Scientist: A phenylalanine stands among the charged side chains of one helix in our target, chorismate mutase from Novosphingobium sp.

The target sequence is MHAELDTIDRALIELLSRRFALMRKPAHFACADDLSDESWHRQLILTARKLAFEQNVPVGLVADMWDRLTDASIALQRQAHARLRVIGD

The starting minibinder is MSLRAQRTILIIILIKLKKAFRILERLIRRTRDSGRREDLEEKRDEVEMGIYDVMYDLRQAIEELEQQ

Backbone model:
Amino acid sequence: MHAELDTIDRALIELLSRRFALMRKPAHFACADDLSDESWHRQLILTARKLAFEQNVPVGLVADMWDRLTDASIALQRQAHARLRVIGD
Amino acid sequence: MSLRAQRTILIIILIKLKKAFRILERLIRRTRDSGRREDLEEKRDEVEMGIYDVMYDLRQAIEELEQQ
């Protein structure tokens, strides 16, 4: 039981790491268009709710998680964007 | 509130949300202005989020009642 849960939790952290790495990439190559990003983030959260329901995961919990993930991703994108302005003059 | 009352209220809420979703989809199809259409799509998405929130709560209530 504990060994299986440890394996699952390690896989979850690995997936989160990959997710944050992907979220940082747009800051290197993308224009900062707030409207397009807002619509995209809205769709990600809606998809997460749908998947949570389909997979019998508490939808409220997943909604809260994706709110936090969205906030963190935006903060990381802002940090990466600020570095590009300083470095990429 | 009793579990049966909660189930009944959640069903009523779900019916109203699904009606609102259908109305919003009809308005989106009829709306040609991109700004107004985007506003409606946002509201439609918010209603759909509520639908999945309520559906999960309803499933939990039904399952708990079946265990009684």

How do they meet?

Colleague: Every structure and change in binding here is a computer prediction, with no laboratory measurement behind it. The binder's second helix lies along the target's Arg42, Leu46, Arg49, Lys50 and that phenylalanine, Phe53, and reaches the stretch from Asn56 to Val59.

Scientist: What do D45E and Y56M do together?

Colleague: They are predicted to weaken binding greatly. The binder's Asp45 pairs with the target's Arg42 and hydrogen-bonds to its Gln43, while binder Tyr56 rests on target Val57, Pro58 and Val59. The mutant has no reliable placement, so the longer acid, the missing ring or both could be responsible.

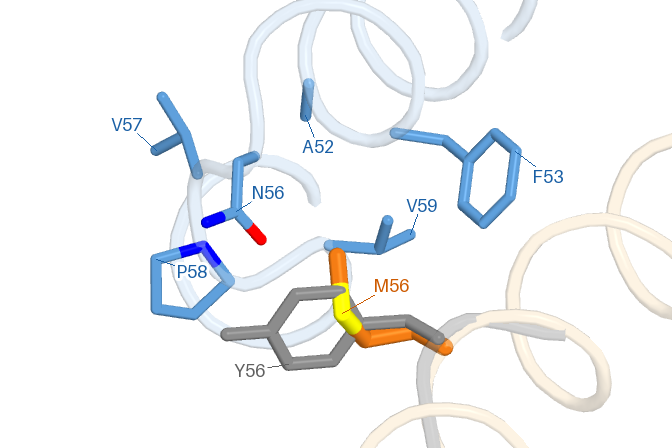
Y56M near target Val57, Pro58 and Val59, with the old side chain gray, the new one orange and target residues blue. Each close-up shows one of several predicted models, with close polar atoms joined by dashes; the text goes by what most predictions agree on, which may be fewer bonds.

Scientist: How about E42Y with M55Y?

Colleague: Predicted affinity is far lower. In the parent, Glu42 lies against the target's Arg42, and Met55 against its Phe53. Tyrosine may be too bulky at either spot, but the mutant's position is too uncertain to tell.

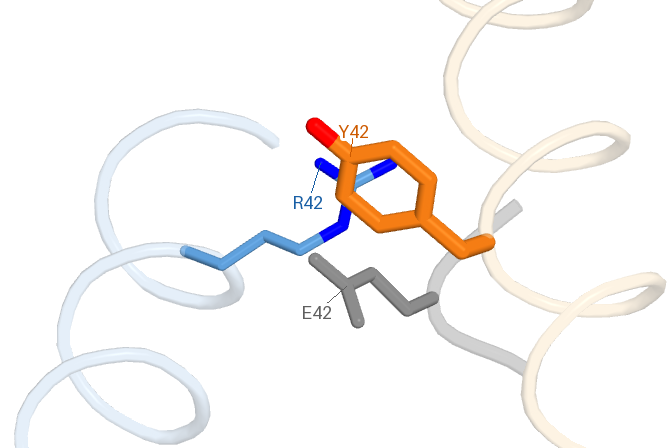
E42Y beside target Arg42.

Scientist: And K16P, in the first helix?

Colleague: It is predicted to be harmful. Neither residue keeps a contact with the target, but proline lacks the backbone hydrogen that helices bond through, so it probably disturbs the binder's fold.

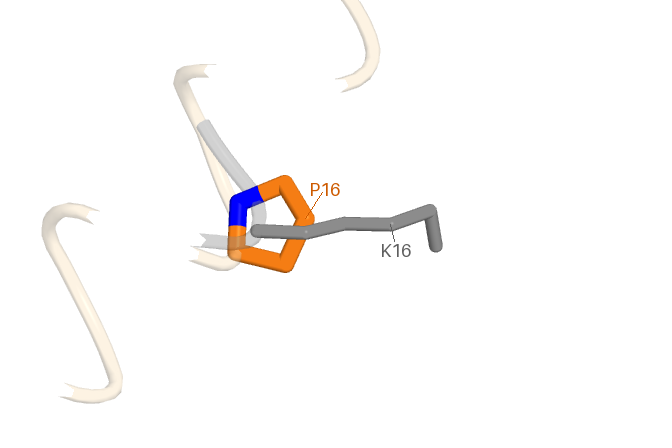
K16P, with no target residue close enough to draw.

Scientist: What about Q6K with V54T?

Colleague: The pair is predicted to strengthen binding, and this mutant becomes the parent. Binder position 6 is in the first helix and 54 in the second. Neither steadily touches the target before or after, so contacts don't explain the gain.

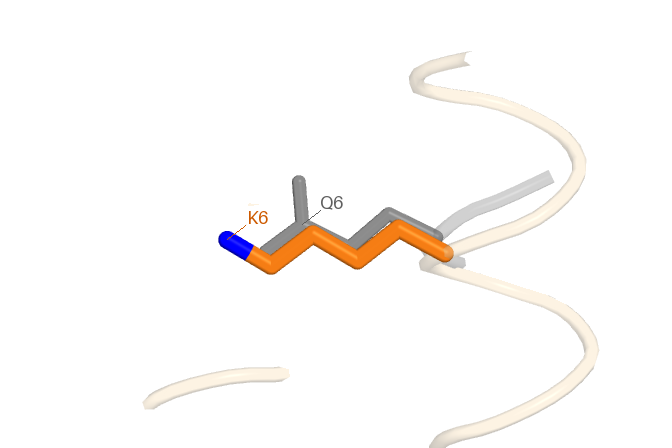
Q6K, with no target residue near enough to show.

Scientist: What happens with I9K and E42K?

Colleague: Predicted affinity is higher, and both are kept. The binder's Glu42 starts out near a like charge, the target's Glu38. Lysine forms a salt bridge with that acid and still lies against target Arg42. This is the likelier cause, since binder position 9 makes no lasting contact, but neither mutation appears alone.

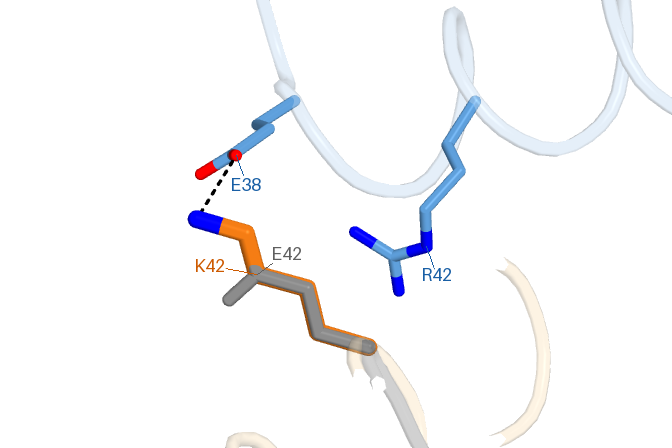
E42K with target Glu38 and Arg42.

Scientist: And K42T with E48D?

Colleague: They are predicted to weaken binding sharply. Threonine gives up the bridge to target Glu38, whereas the binder's Asp48, like Glu48, touches target Leu46 and pairs with target Lys50. That points toward the lost lysine, though the shorter acid may contribute.

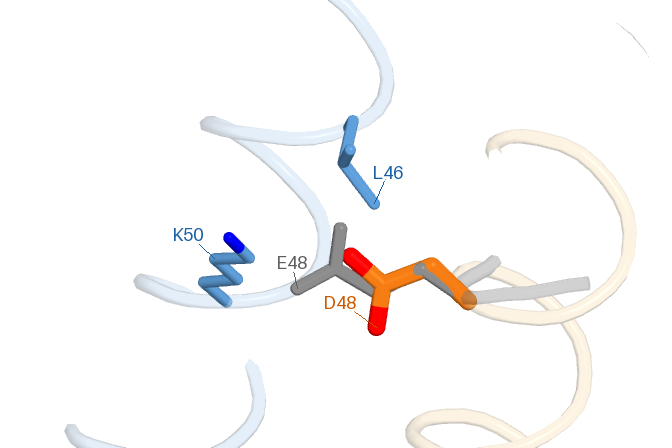
E48D beside target Leu46 and Lys50.

Scientist: How do E41D and R59V fare?

Colleague: They are predicted to be very harmful, leaving no dependable bound arrangement. The parent's Glu41 only grazes target Arg42, but its Arg59 lies on target Phe53 and hydrogen-bonds to that residue's backbone and to target Asn56. A valine side chain cannot make those bonds, so R59V is the stronger suspect.

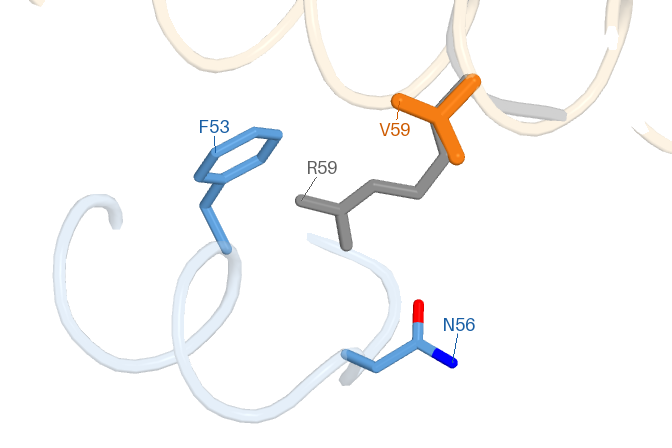
R59V laid onto the parent's pose, near target Phe53 and Asn56.

Scientist: What about E48V with Y56K?

Colleague: Predicted affinity is much lower, and the mutant cannot be placed with confidence. Valine removes the charge that pairs with target Lys50, while lysine puts a charge where a ring covers the target's nonpolar Val57, Pro58 and Val59. Either could be costly.

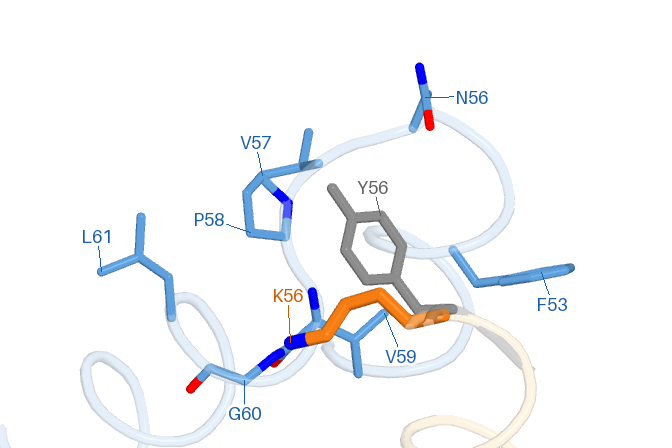
Y56K laid onto the parent's pose, near target Val57, Pro58 and Val59.

Scientist: And E48V alone?

Colleague: By itself it is predicted to weaken binding severely, again with no trustworthy placement. Besides lacking glutamate's charge for target Lys50, valine is short and branches next to the backbone. It may reach target Leu46 poorly or unsettle the binder's helix.

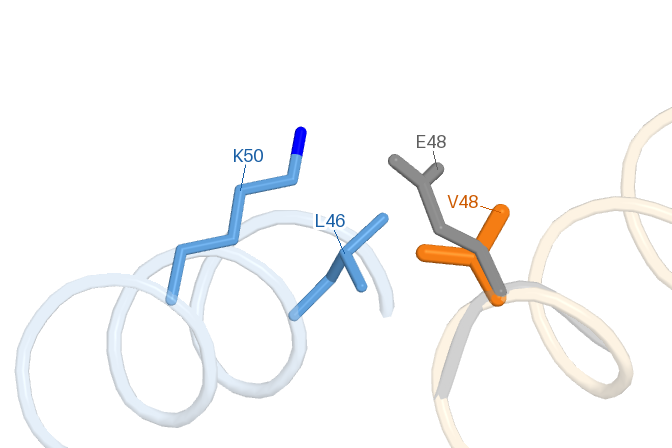
E48V laid onto the parent's pose, beside target Leu46 and Lys50.

Scientist: What does Y52M do?

Colleague: Predicted affinity falls steeply. The binder's Tyr52 lies against the target's Lys50 and Phe53, and with methionine no convincing complex emerges. A broad, rigid ring probably covers those side chains in a way a flexible chain cannot.

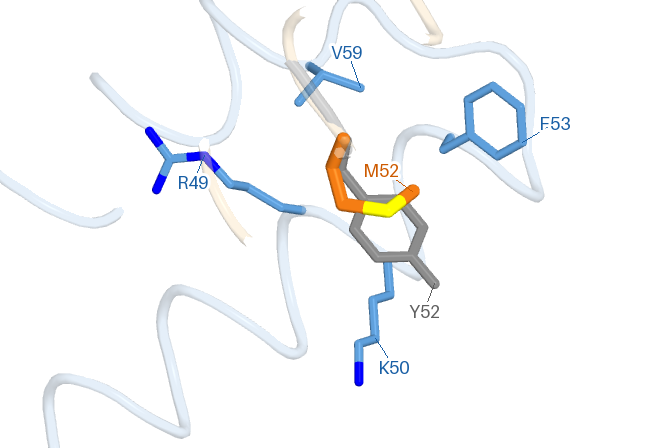
Y52M near target Arg49, Lys50, Phe53 and Val59.

Scientist: What does Y56W do?

Colleague: It is predicted to be helpful, and joins the parent. Tryptophan keeps tyrosine's contacts with target Val57, Pro58 and Val59 and adds target Asn56, while the binder's Asp45 regains a contact with target Leu46. The larger ring seems to cover this loop more fully.

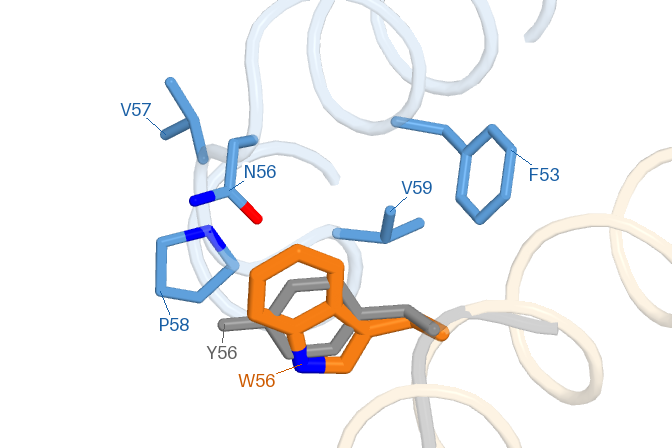
Y56W against target Asn56, Val57, Pro58 and Val59.

Scientist: How about D45N?

Colleague: Predicted affinity is lower. The binder's Asp45 has a salt bridge to target Arg42, a hydrogen bond to Gln43 and contact with Leu46, but asparagine merely brushes them. Binder Met49 also loses touch with that arginine. Since acid and amide are similar in size, the charge probably anchors this region.

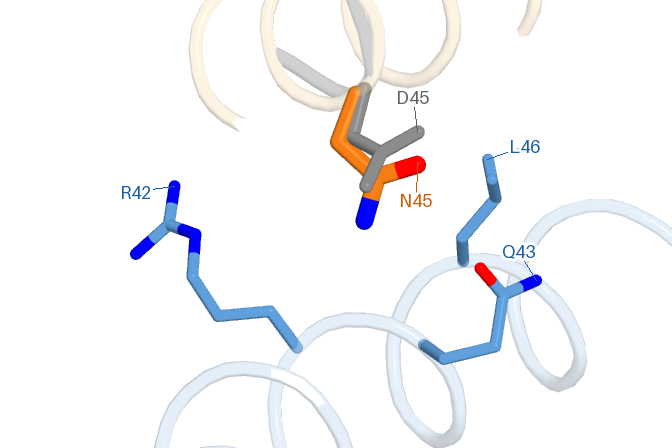
D45N with target Arg42, Gln43 and Leu46.

Scientist: And E38S with M49L?

Colleague: Together they are predicted to be very harmful. Binder position 38 has no stable contact either way. The binder's Met49 spans target Arg42, Leu46 and Arg49; leucine misses Arg42, and binder Glu48 loses its bridge to target Lys50. Methionine's reach may matter, though the pair doesn't isolate it.

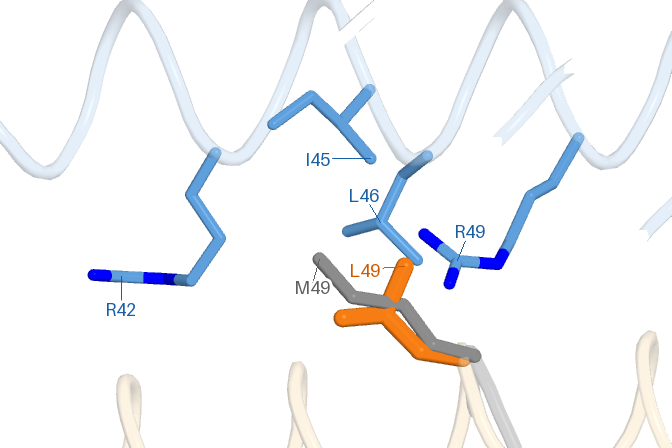
M49L among target Arg42, Ile45, Leu46 and Arg49.

Scientist: What comes of E41Q with E48Y?

Colleague: They are predicted to weaken binding. The binder's Tyr48 keeps target Leu46 but loses Lys50, and binder positions 41 and 49 both come away from target Arg42. Any of those losses might contribute.

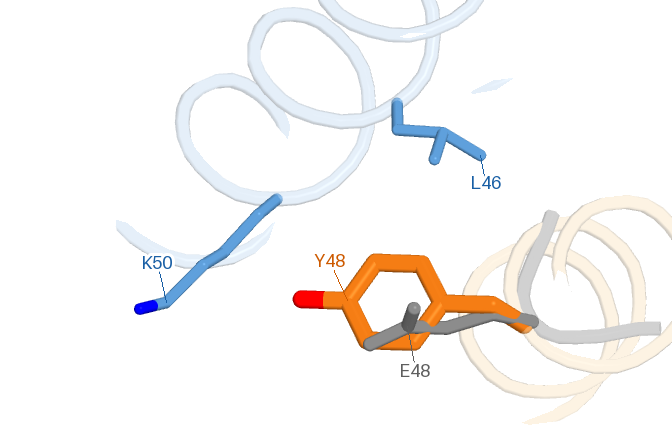
E48Y beside target Leu46 and Lys50.

Scientist: And E41F with M55T?

Colleague: Predicted affinity is far lower. The binder's Phe41 still skims target Arg42, its Thr55 still meets target Phe53, and its Tyr52 gains target Leu46. However, binder Arg59 loses its bond to the Phe53 backbone, and binder Glu48 its salt bridge, suggesting that the helix sits differently.

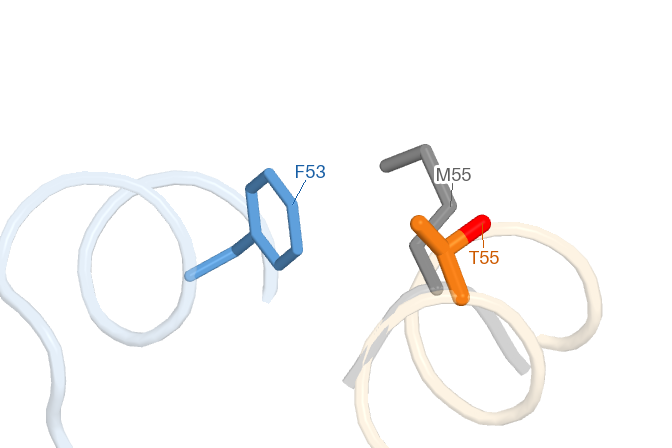
M55T against target Phe53.

Scientist: How do E38D and E48L fare?

Colleague: They are predicted to be harmless but bring no gain, so the parent stays. Binder position 38 remains without a steady partner, and leucine keeps target Leu46 while losing Lys50. That salt bridge thus looks dispensable in this parent, and valine's trouble may have more to do with shape than charge.

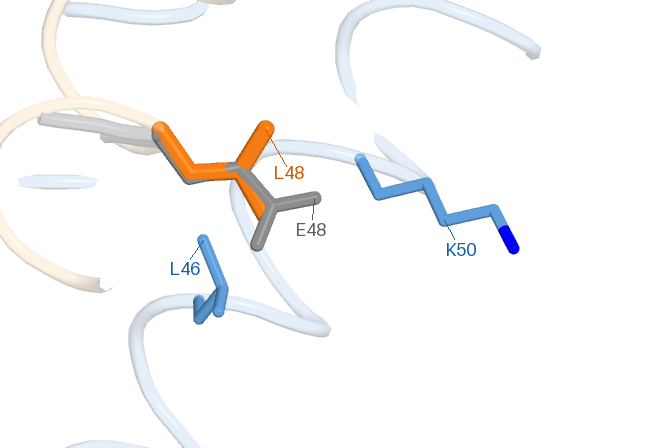
E48L near target Leu46 and Lys50.

Scientist: What about E38Y with E48D?

Colleague: Predicted affinity is about the same, and neither is kept. The binder's Asp48 retains target Leu46 and the bridge to Lys50. Binder Tyr38 hydrogen-bonds to the target's Glu38, perhaps offsetting binder Lys42's lost bridge to that acid. Aspartate's being tolerated here adds to the suspicion of K42T, although the parents differ.

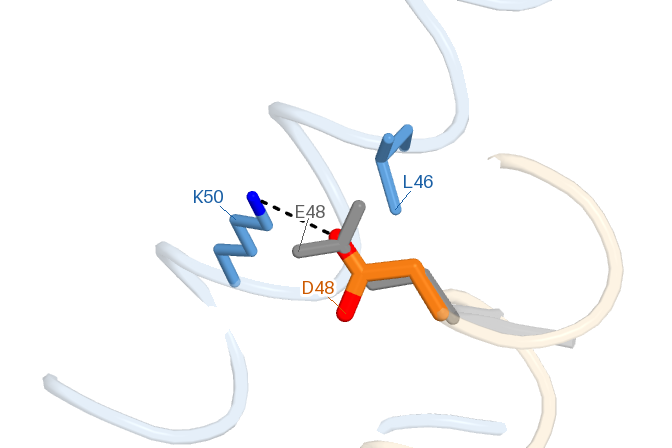
E48D with target Leu46 and Lys50.

Scientist: And E41D with M55V?

Colleague: The pair is predicted to be harmful. Aspartate still just brushes target Arg42 and valine still touches target Phe53, but binder Glu48 loses its bridge to target Lys50. Given the leucine mutant, that loss hardly explains the result. Valine, like threonine, may suit this helical position less well than methionine.

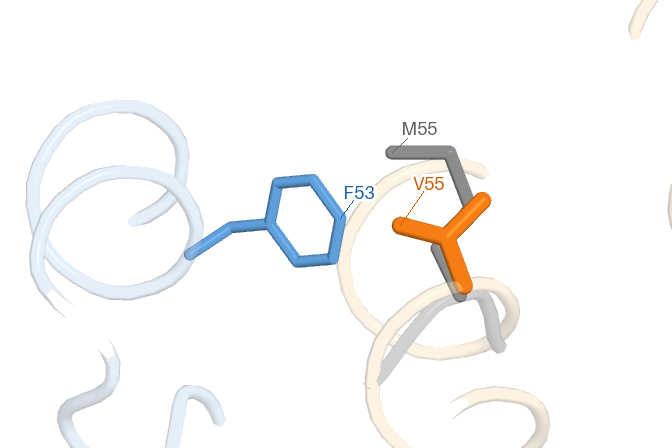
M55V beside target Phe53.

Scientist: Which design comes out best?

Colleague: The one carrying Q6K, I9K, E42K, V54T and Y56W. Its interface is modelled with confidence, and its predicted affinity is far higher than the starting design's.

Its sequence is MSLRAKRTKLIIILIKLKKAFRILERLIRRTRDSGRREDLEKKRDEVEMGIYDTMWDLRQAIEELEQQ

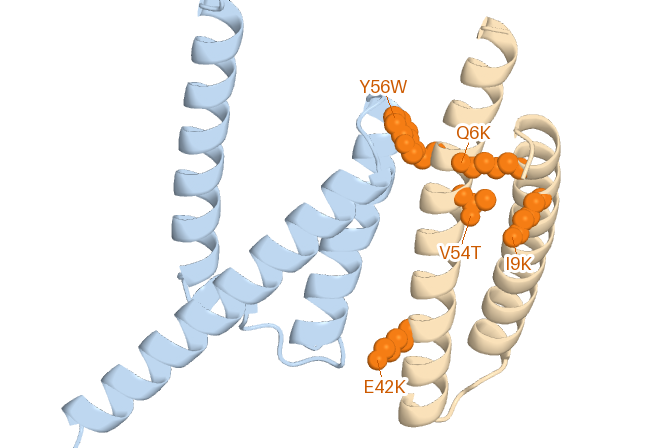
The final complex, with the target pale blue, the binder pale orange and side chains that differ from the start as orange spheres.

Scientist: So what does this target want from a binder?

Colleague: The predictions favor a helix that matches charges at one end and offers aromatic rings toward the other. At the charged end, the binder's Lys42, Asp45 and Asp53 face the target's Glu38, Arg42 and Arg49 respectively, though no mutant probes Asp53. Binder Met49 stretches across target Leu46 and both arginines, while binder position 48 appears to accept glutamate, aspartate or leucine. Farther along, the binder's Tyr52, Met55 and Arg59 surround target Phe53, and its Trp56 covers the neighboring loop.

The predictions disfavor neutralizing the binder's Asp45, replacing its interface rings with flexible chains, and putting proline in its first helix. They also argue against side chains that branch next to the backbone, clearly at binder position 48 and, on the evidence of paired mutations only, at 42, 55 and 59.